Biochemist: The target is a DUF6950 domain-containing protein from a viral metagenome: MRCPGWEYSLVAYANAQLGRPFLWGETDCFSLAREALGVILAPNPLANVPGYTSREEADEVAGAVLDVADALERLGAYSRPISFAQQGDVVTIPGDDGSGLPRFGFVPDGRGRLMTSDPIGGVEILPLNNAPAGSLAWRWA

The starting binder is a nanobody, numbered sequentially rather than by an antibody scheme: QVQLQESGGGLVQPGGSLRLSCAASGTIVSISSLGWYRQAPGKERELVASILDEEYIRYAESVEGRFTISRDNVKNTLYLQMNSLKPEDTAMYYCRDNFWLSWGQGTQVTVSS

Predicted complex (target, then binder):
Amino acid sequence: MRCPGWEYSLVAYANAQLGRPFLWGETDCFSLAREALGVILAPNPLANVPGYTSREEADEVAGAVLDVADALERLGAYSRPISFAQQGDVVTIPGDDGSGLPRFGFVPDGRGRLMTSDPIGGVEILPLNNAPAGSLAWRWA
Amino acid sequence: QVQLQESGGGLVQPGGSLRLSCAASGTIVSISSLGWYRQAPGKERELVASILDEEYIRYAESVEGRFTISRDNVKNTLYLQMNSLKPEDTAMYYCRDNFWLSWGQGTQVTVSS
């Protein structure tokens, strides 16, 4: 069930993250998307994914997941091509490091952008229209 | 994929100026996903500046007020104007695509008497 006023709350959440450094379990790309969903939906469909405080712990959590797309579908999401992304969608961006794990992001507003992070650049906003081929928007009904 | 080529580095005295360019080619829709990074000897790479649009521009604290990021969408080129250079700005400067996390080859900036 979507929370009342979630659209405003999501913009406020995103603005609070701008300029923050990368921190495992807080501002890494998955943690950003999970907390964003907590602003949008009650209950949060990602709430039961184990927390972590280091890269090694994050890798352990990720290693328990064989297929991220399948896991999201089992949690009640459906995918759309990235060109149909809307405010509140979680985004997966294909990894190019050979791991098979995507980067996560979310669409904070209706301005054609997504929020994500990486260890060097920290929390960042990127244009949706530059998203790599194979990127998907994920939505919960 | 995007190919990135930096240029404009060199040797300059303290207080001097340089302008770096990053020419982007390949399968690029917009240079709005590009940023400037640097790596000083013995240090990790760090963000220097990034620009999405006129309303969202980030600078590292150490360069704010001295460096200006800009872009030319017609030429697919990202710029970094570096003024009031200090020895601490000595580093290899890189352009990076923040979606693909892919790097240019870098251009050396050396600020020395």
């Amino acid at each position: 069930m979507r929370c009342p006023g979630w659209e405003y709350s999501l913009v406020a959440y995103a603005n609070a993250q701008l300029g923050r450094p990368f921190l495992w379990g807080e501002t890494d790309c998955f943690s950003l998307a999970r907390e964003a969903l907590g602003v949008i939906l009650a209950p949060n469909p990602l709430a039961n994914v184990p927390g972590y405080t280091s890269r090694e712990e994050a890798d352990e959590v990720a290693g328990a997941v064989l297929d991220v797309a399948d896991a999201l579908e089992r949690l009640g999401a459906y995918s759309r091509p990235i060109s149909f992304a809307q405010q509140g969608d979680v985004v997966t961006i294909p990894g190019d490091d050979g791991s098979g794990l995507p980067r996560f992001g979310f669409v904070p507003d209706g301005r054609g952008r997504l929020m994500t992070s990486d260890p060097i650049g920290g929390v960042e906003i990127l244009p949706l229209n530059n998203a790599p081929a194979g990127s998907l928007a994920w939505r919960w009904a | 994929q995007v190919q990135l080529q930096e240029s404009g580095g060199g040797l300059v005295q303290p207080g001097g100026s340089l302008r770096l360019s990053c020419a982007a080619s390949g399968t690029i829709v917009s240079i709005s996903s590009l940023g400037w990074y640097r790596q000083a000897p013995g240090k990790e790479r760090e963000l220097v500046a990034s620009i999405l649009d006129e309303e969202y521009i980030r600078y590292a604290e150490s360069v704010e007020g001295r460096f200006t990021i800009s872009r030319d969408n017609v030429k697919n080129t990202l710029y970094l104007q570096m003024n009031s250079l200090k020895p601490e700005d000595t580093a290899m400067y890189y352009c990076r695509d923040n979606f693909w996390l892919s790097w240019g080859q870098g251009t050396q900036v050396t600020v020395s008497s």

Where do they meet?

Structural biologist: Mainly along target residues 117 to 132, a run of strands and loops, with Leu18, Ile93 and Arg103 nearby. Every structure and outcome here is computed, and no binding has been measured.

Biochemist: The first trial puts isoleucine in place of binder Tyr56 in CDR2 and glutamine in place of Phe99 in CDR3. Tyr56 touches target Leu18; Phe99 nestles among target residues including Ile93, Leu114, Leu126 and Pro132. Would you predict a better binder?

Structural biologist: No, a far worse one, with no reliable placement on the target. Polar glutamine may suit that greasy patch poorly, but either mutation could be responsible.

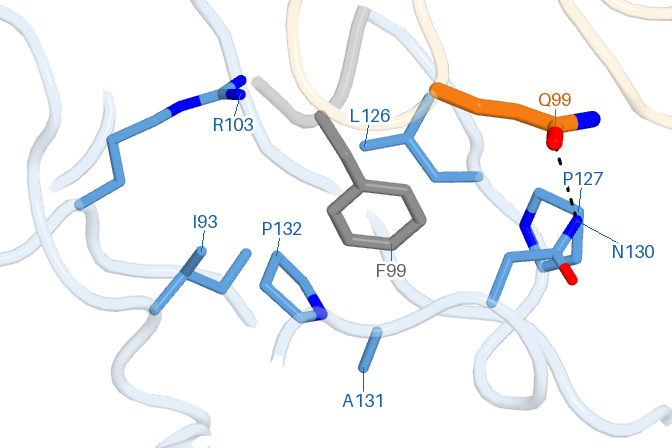
Glutamine in place of Phe99 near target Ile93, Leu126 and Pro132, with the old side chain gray, the new orange and the target blue. These views use one predicted model apiece and draw its polar contacts as dashes; the text counts only contacts that most of the models share.

Biochemist: Next is asparagine in place of Arg96, a CDR3 residue salt-bridged to target Asp118 and Glu124. Is it predicted to bind more tightly than the baseline, our best design so far?

Structural biologist: No, much less tightly, and its position is uncertain. Short, neutral asparagine presumably cannot replace those charge pairs.

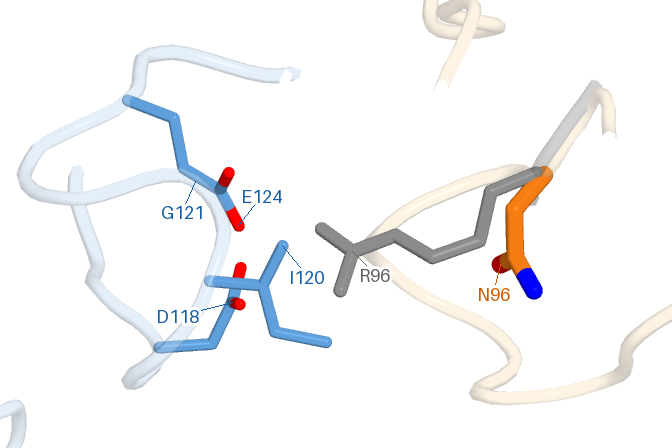
Asparagine in place of Arg96, with target Asp118 and Glu124.

Biochemist: Take asparagine in place of Arg58, in CDR2, and lysine in place of Arg96. Arg58 hydrogen-bonds to the backbone of target Gly121 and Val123. Is harm to binding expected?

Structural biologist: Yes, severe harm, with no convincing complex. Keeping a charge at 96 is not enough in this pair, though lost reach at 58 could be the cause.

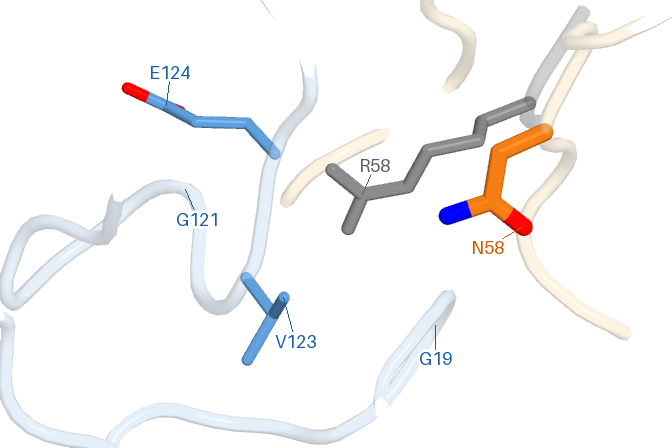
Asparagine in place of Arg58, with target Gly121 and Val123.

Biochemist: Do phenylalanine in place of Tyr56 and tryptophan in place of Phe99, at the same two hydrophobic contacts, strengthen predicted binding?

Structural biologist: No, it gets weaker. Phe56 still touches target Leu18, and Trp99 keeps the old contacts while adding a hydrogen bond to target Pro127's backbone. Binder Asn98 loses target Leu126, but the contacts don't clearly explain the decline.

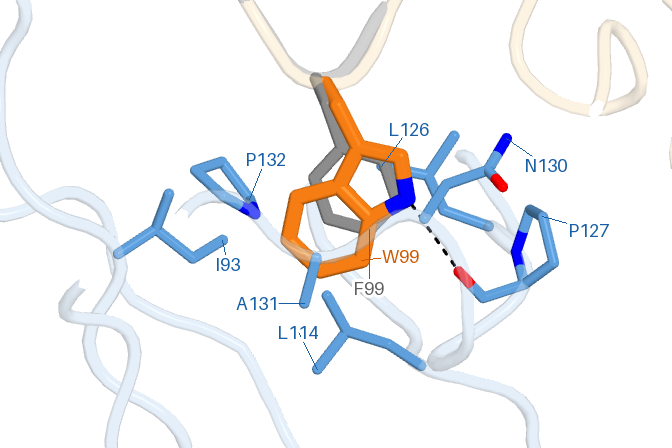
Tryptophan in place of Phe99, with target Ile93, Leu126 and Pro127.

Biochemist: Now leucine in place of Phe99 and arginine in place of Leu101, a CDR3 residue lying against target Arg103 and Asp118. Would I regret ordering that?

Structural biologist: No, predicted binding improves, and this becomes the baseline. Arg101 forms a salt bridge with target Asp118, despite the like charge of Arg103 nearby. Leu99 covers less of the patch, binder Trp100 gains a hydrogen bond to target Asn130's backbone, and Arg96 loses target Glu124. The new charge pair may drive the gain, but the mutations come together.

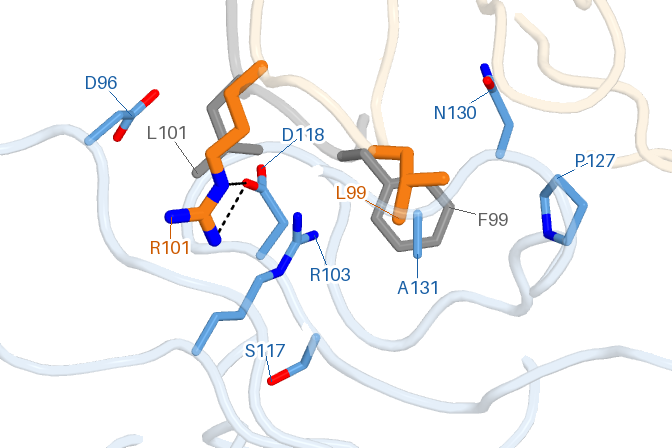
Leucine in place of Phe99 and arginine in place of Leu101, with target Arg103, Asp118 and Asn130.

Biochemist: Would lysine in place of Arg58, which bonds to the target's Gly121 and Val123 backbone, give a better predicted binder?

Structural biologist: Yes, and it is carried forward. Lys58 keeps the Gly121 bond and touches target Gly19, while binder Glu55 loses its salt bridge to target Arg111. A slimmer cation may fit this loop better, though the contacts alone don't show why.

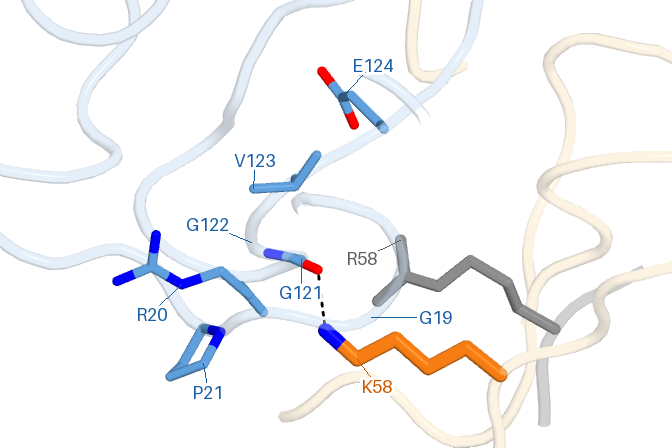
Lysine in place of Arg58, with target Gly19, Gly121 and Val123.

Biochemist: Consider glycine in place of Ser30, in CDR1, and lysine in place of Trp100. Ser30 now only grazes target Asn130; Trp100 bonds to that residue's backbone and rests on target Pro132. Is modelled binding tighter?

Structural biologist: Yes, and both join the baseline. Gly30 has no lasting contact, and Lys100 merely brushes Asn130 and Pro132. Elsewhere, Glu55 regains target Arg111 and Tyr56 reaches target Ile125, so the benefit may be indirect, from either mutation.

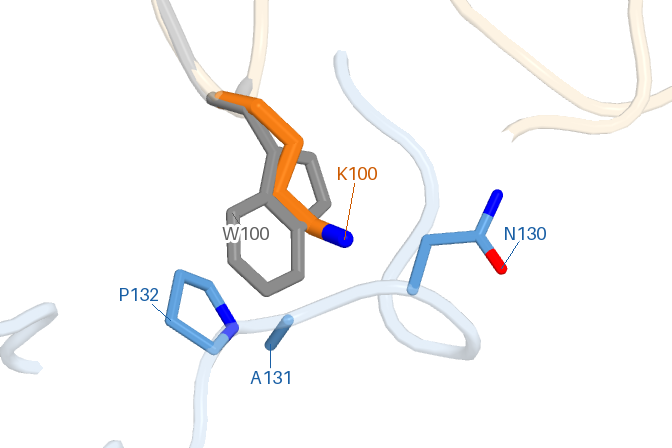
Lysine in place of Trp100, with target Asn130 and Pro132.

Biochemist: What about glycine in place of Leu52, which lies against target Ile125 and Pro127 from CDR2, with asparagine in place of Arg96, still paired with target Asp118? Likely harmful?

Structural biologist: Yes, the predicted loss is large and the docking unreliable. Asn96 is damaging alone, so this says little about Leu52.

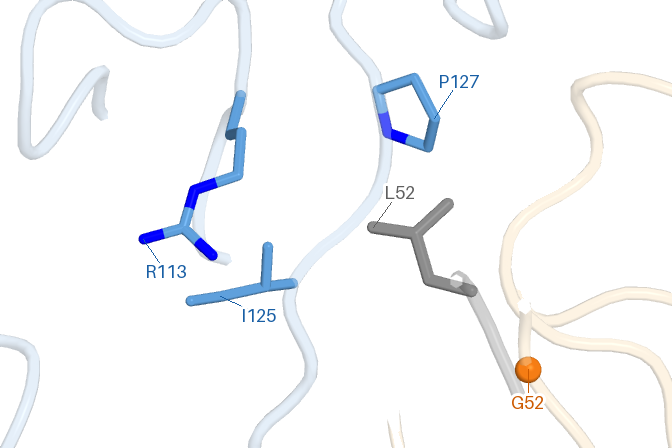
Glycine in place of Leu52, with target Ile125 and Pro127.

Biochemist: Does threonine in place of Tyr56, now touching target Leu18 and Ile125, strengthen modelled binding?

Structural biologist: No, it gets much weaker. Thr56 only skims target Arg113, and binder Asp53 loses its salt bridge to that arginine. Threonine is probably too small to span the two hydrophobic residues.

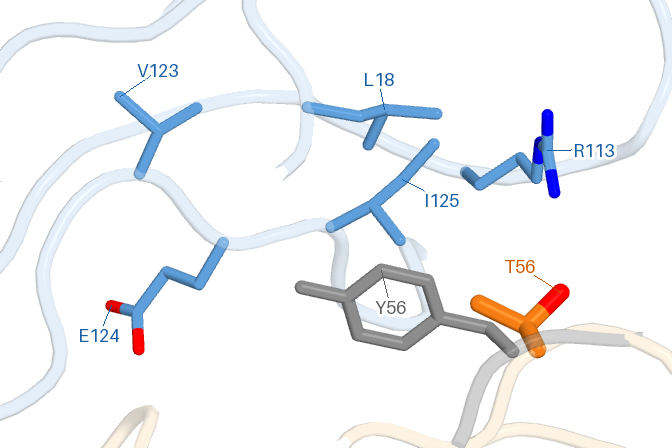
Threonine in place of Tyr56, with target Leu18, Arg113 and Ile125.

Biochemist: Next, tryptophan in place of Lys58 and glutamate in place of Arg101. In this baseline, Lys58 bonds to target Gly121 and Val123, and Arg101 pairs with target Asp96 and Asp118. Would I regret that order?

Structural biologist: Probably; predicted binding is far worse, with no settled arrangement. Glutamate would face two like charges, and tryptophan might crowd the loop, but their effects cannot be separated.

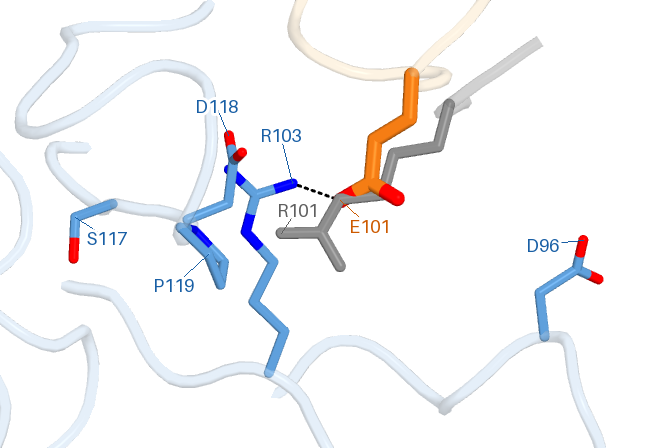
Glutamate in place of Arg101, with target Asp96, Arg103 and Asp118.

Biochemist: And proline in place of Tyr56, over target Leu18 and Ile125, again with glutamate in place of Arg101? A better binder by prediction?

Structural biologist: No, far worse, and the model cannot place it reliably. Besides the possible repulsion at 101, proline removes the aromatic ring and constrains the backbone.

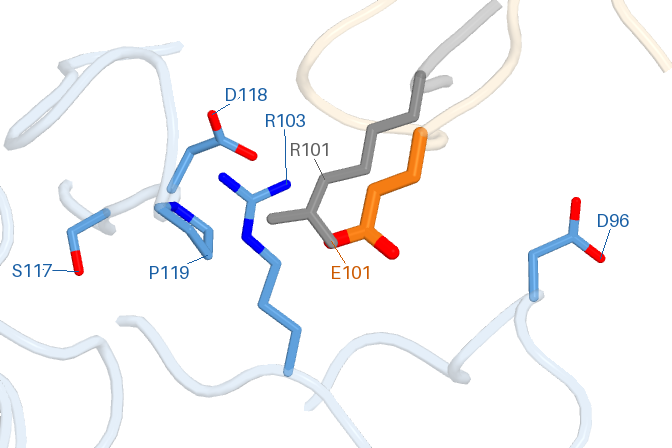
Glutamate in place of Arg101, near target Asp96 and Asp118.

Biochemist: With leucine in place of Arg96, the partner of target Asp118, is tighter binding predicted?

Structural biologist: No, much looser, with no dependable binding mode. Neither polar asparagine nor hydrophobic leucine substitutes here, which suggests the salt bridge matters.

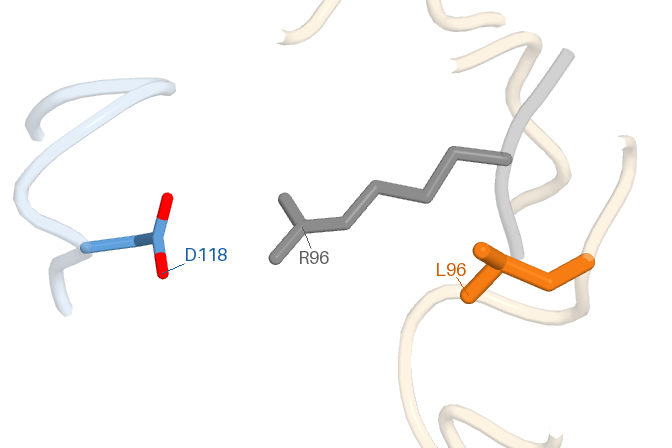
Leucine in place of Arg96, with target Asp118.

Biochemist: Take phenylalanine in place of Asp53, the CDR2 partner of target Arg113, and threonine in place of Lys58, which reaches the target's Gly121 loop. Is that expected to hurt?

Structural biologist: Yes, badly, and the orientation is unresolved. Phenylalanine cannot form a salt bridge and threonine probably falls short of the loop; either could matter.

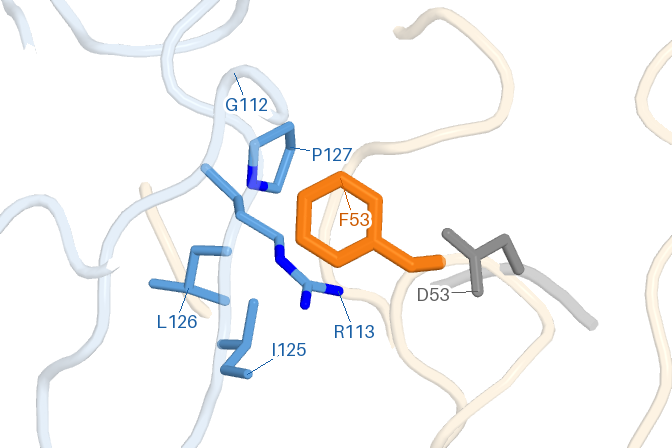
Phenylalanine in place of Asp53, with target Arg113 and Ile125.

Biochemist: Does serine in place of Arg101, which pairs with both target aspartates and leans on Arg103, strengthen predicted binding?

Structural biologist: No, it weakens greatly, leaving no trustworthy complex. Serine offers neither arginine's charge nor the original leucine's bulk, which likely outweighs any relief from repulsion by target Arg103.

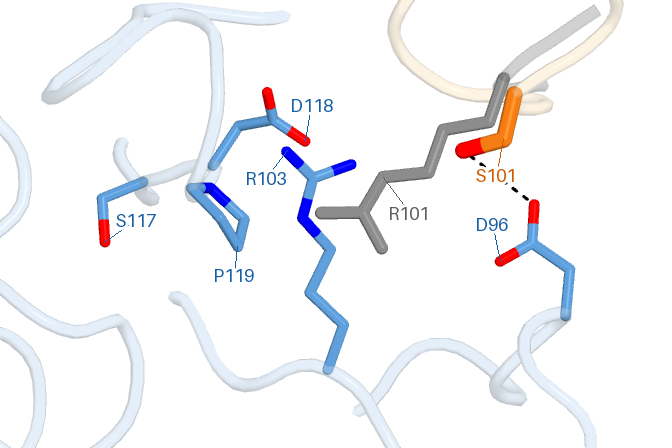
Serine in place of Arg101, with target Asp96, Arg103 and Asp118.

Biochemist: Would I regret glutamate in place of Tyr56, at target Leu18 and Ile125, together with serine in place of Arg101?

Structural biologist: Probably; computed binding drops steeply and the fit is uncertain. Ser101 could account for that alone, though a carboxylate seems ill suited to those hydrophobic neighbors.

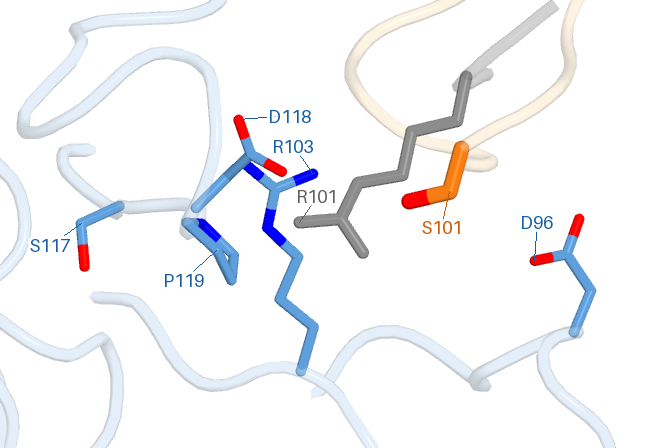
Serine in place of Arg101, near target Asp96 and Asp118.

Biochemist: Now aspartate in place of both Asn98 and Leu99. Each bonds to target Arg103 through the backbone, and Leu99 touches target Leu126, Asn130 and Pro132. Would you expect a better binder?

Structural biologist: No, a far worse one, without a credible placement. Asp99 would bring charge to a largely nonpolar patch, and Asp98 may be repelled by target Glu124.

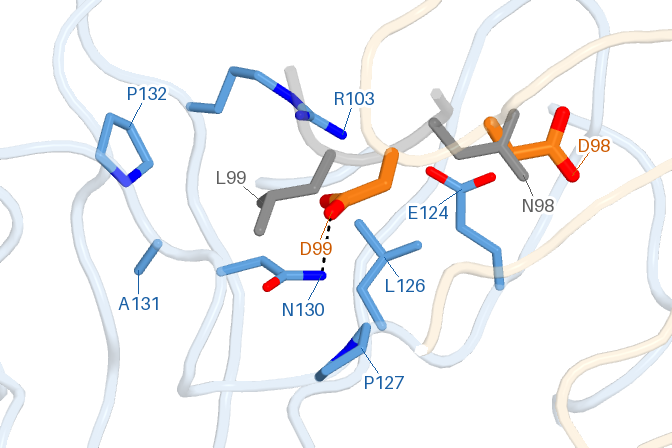
Aspartate in place of Asn98 and Leu99, with target Arg103, Glu124 and Leu126.

Biochemist: Consider glutamate in place of Asn98, with its bond to target Arg103, and asparagine in place of Lys100, which brushes target Asn130 and Pro132. Is tighter binding predicted?

Structural biologist: No, much weaker. Glu98 loses that bond and sits near target Glu124, Asn100 rests on Pro132, and Asp53 loses target Arg113. Repulsion at 98 is plausible, although the mutation is not tested alone.

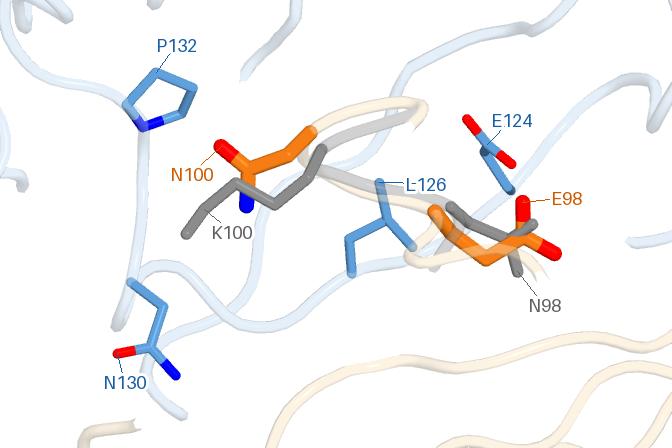
Glutamate in place of Asn98 and asparagine in place of Lys100, with target Glu124 and Pro132.

Biochemist: How about tyrosine in place of both Ile31 and Leu99? Ile31, in CDR1, grazes target Pro127 and Asn130, while Leu99 occupies the Leu126 patch. Likely harmful?

Structural biologist: Yes, the predicted harm is large. Tyr31 remains marginal. Tyr99 touches more of the patch, including target Ile93, and bonds to Pro127's backbone, yet Asp53 loses target Arg113. Extra bulk may shift the binder, but the contacts leave the cause open.

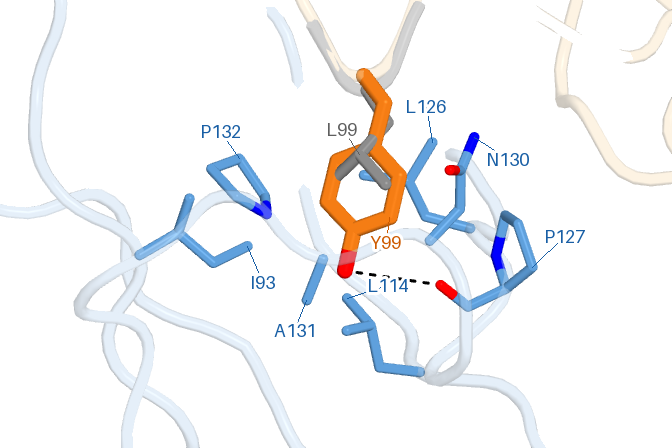
Tyrosine in place of Leu99, with target Ile93, Leu126 and Pro127.

Biochemist: Which design comes out best overall?

Structural biologist: The baseline from the seventh trial, carrying Gly30, Lys58, Leu99, Lys100 and Arg101. It is predicted to bind far better than the start, with a confidently modelled interface: QVQLQESGGGLVQPGGSLRLSCAASGTIVGISSLGWYRQAPGKERELVASILDEEYIKYAESVEGRFTISRDNVKNTLYLQMNSLKPEDTAMYYCRDNLKRSWGQGTQVTVSS

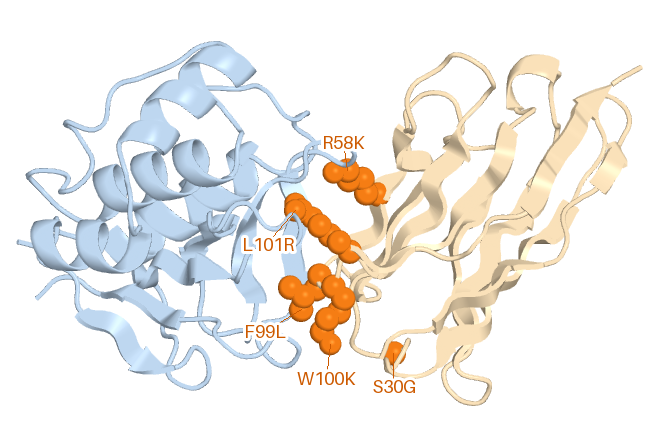
The final complex, with the target pale blue, the binder pale orange and side chains that differ from the start as orange spheres.

Biochemist: So what does this target want from a binder?

Structural biologist: The predictions favor arginines at binder positions 96 and 101, both pairing with target Asp118, and Arg101 also with target Asp96. They favor lysine at 58, reaching the backbone of target Gly121 and Val123, and tyrosine at 56, spanning target Leu18 and Ile125. Single mutations support these four positions.

Less directly, they favor leucine at 99 against target Leu126 and Pro132, with Asn98 alongside. The best model also sets binder Leu52 against target Ile125, pairs Asp53 and Glu55 with target Arg113 and Arg111, and rests framework Tyr37 and Trp103 on target Ile120. Binder positions 30 and 100 seem to need little contact.

The predictions argue against neutralizing Arg96, putting serine at 101 or shrinking Tyr56. On the evidence of paired mutations, also avoid acids at 98, 99 or 101, and tryptophan or tyrosine at 99, where extra contacts bring no predicted gain.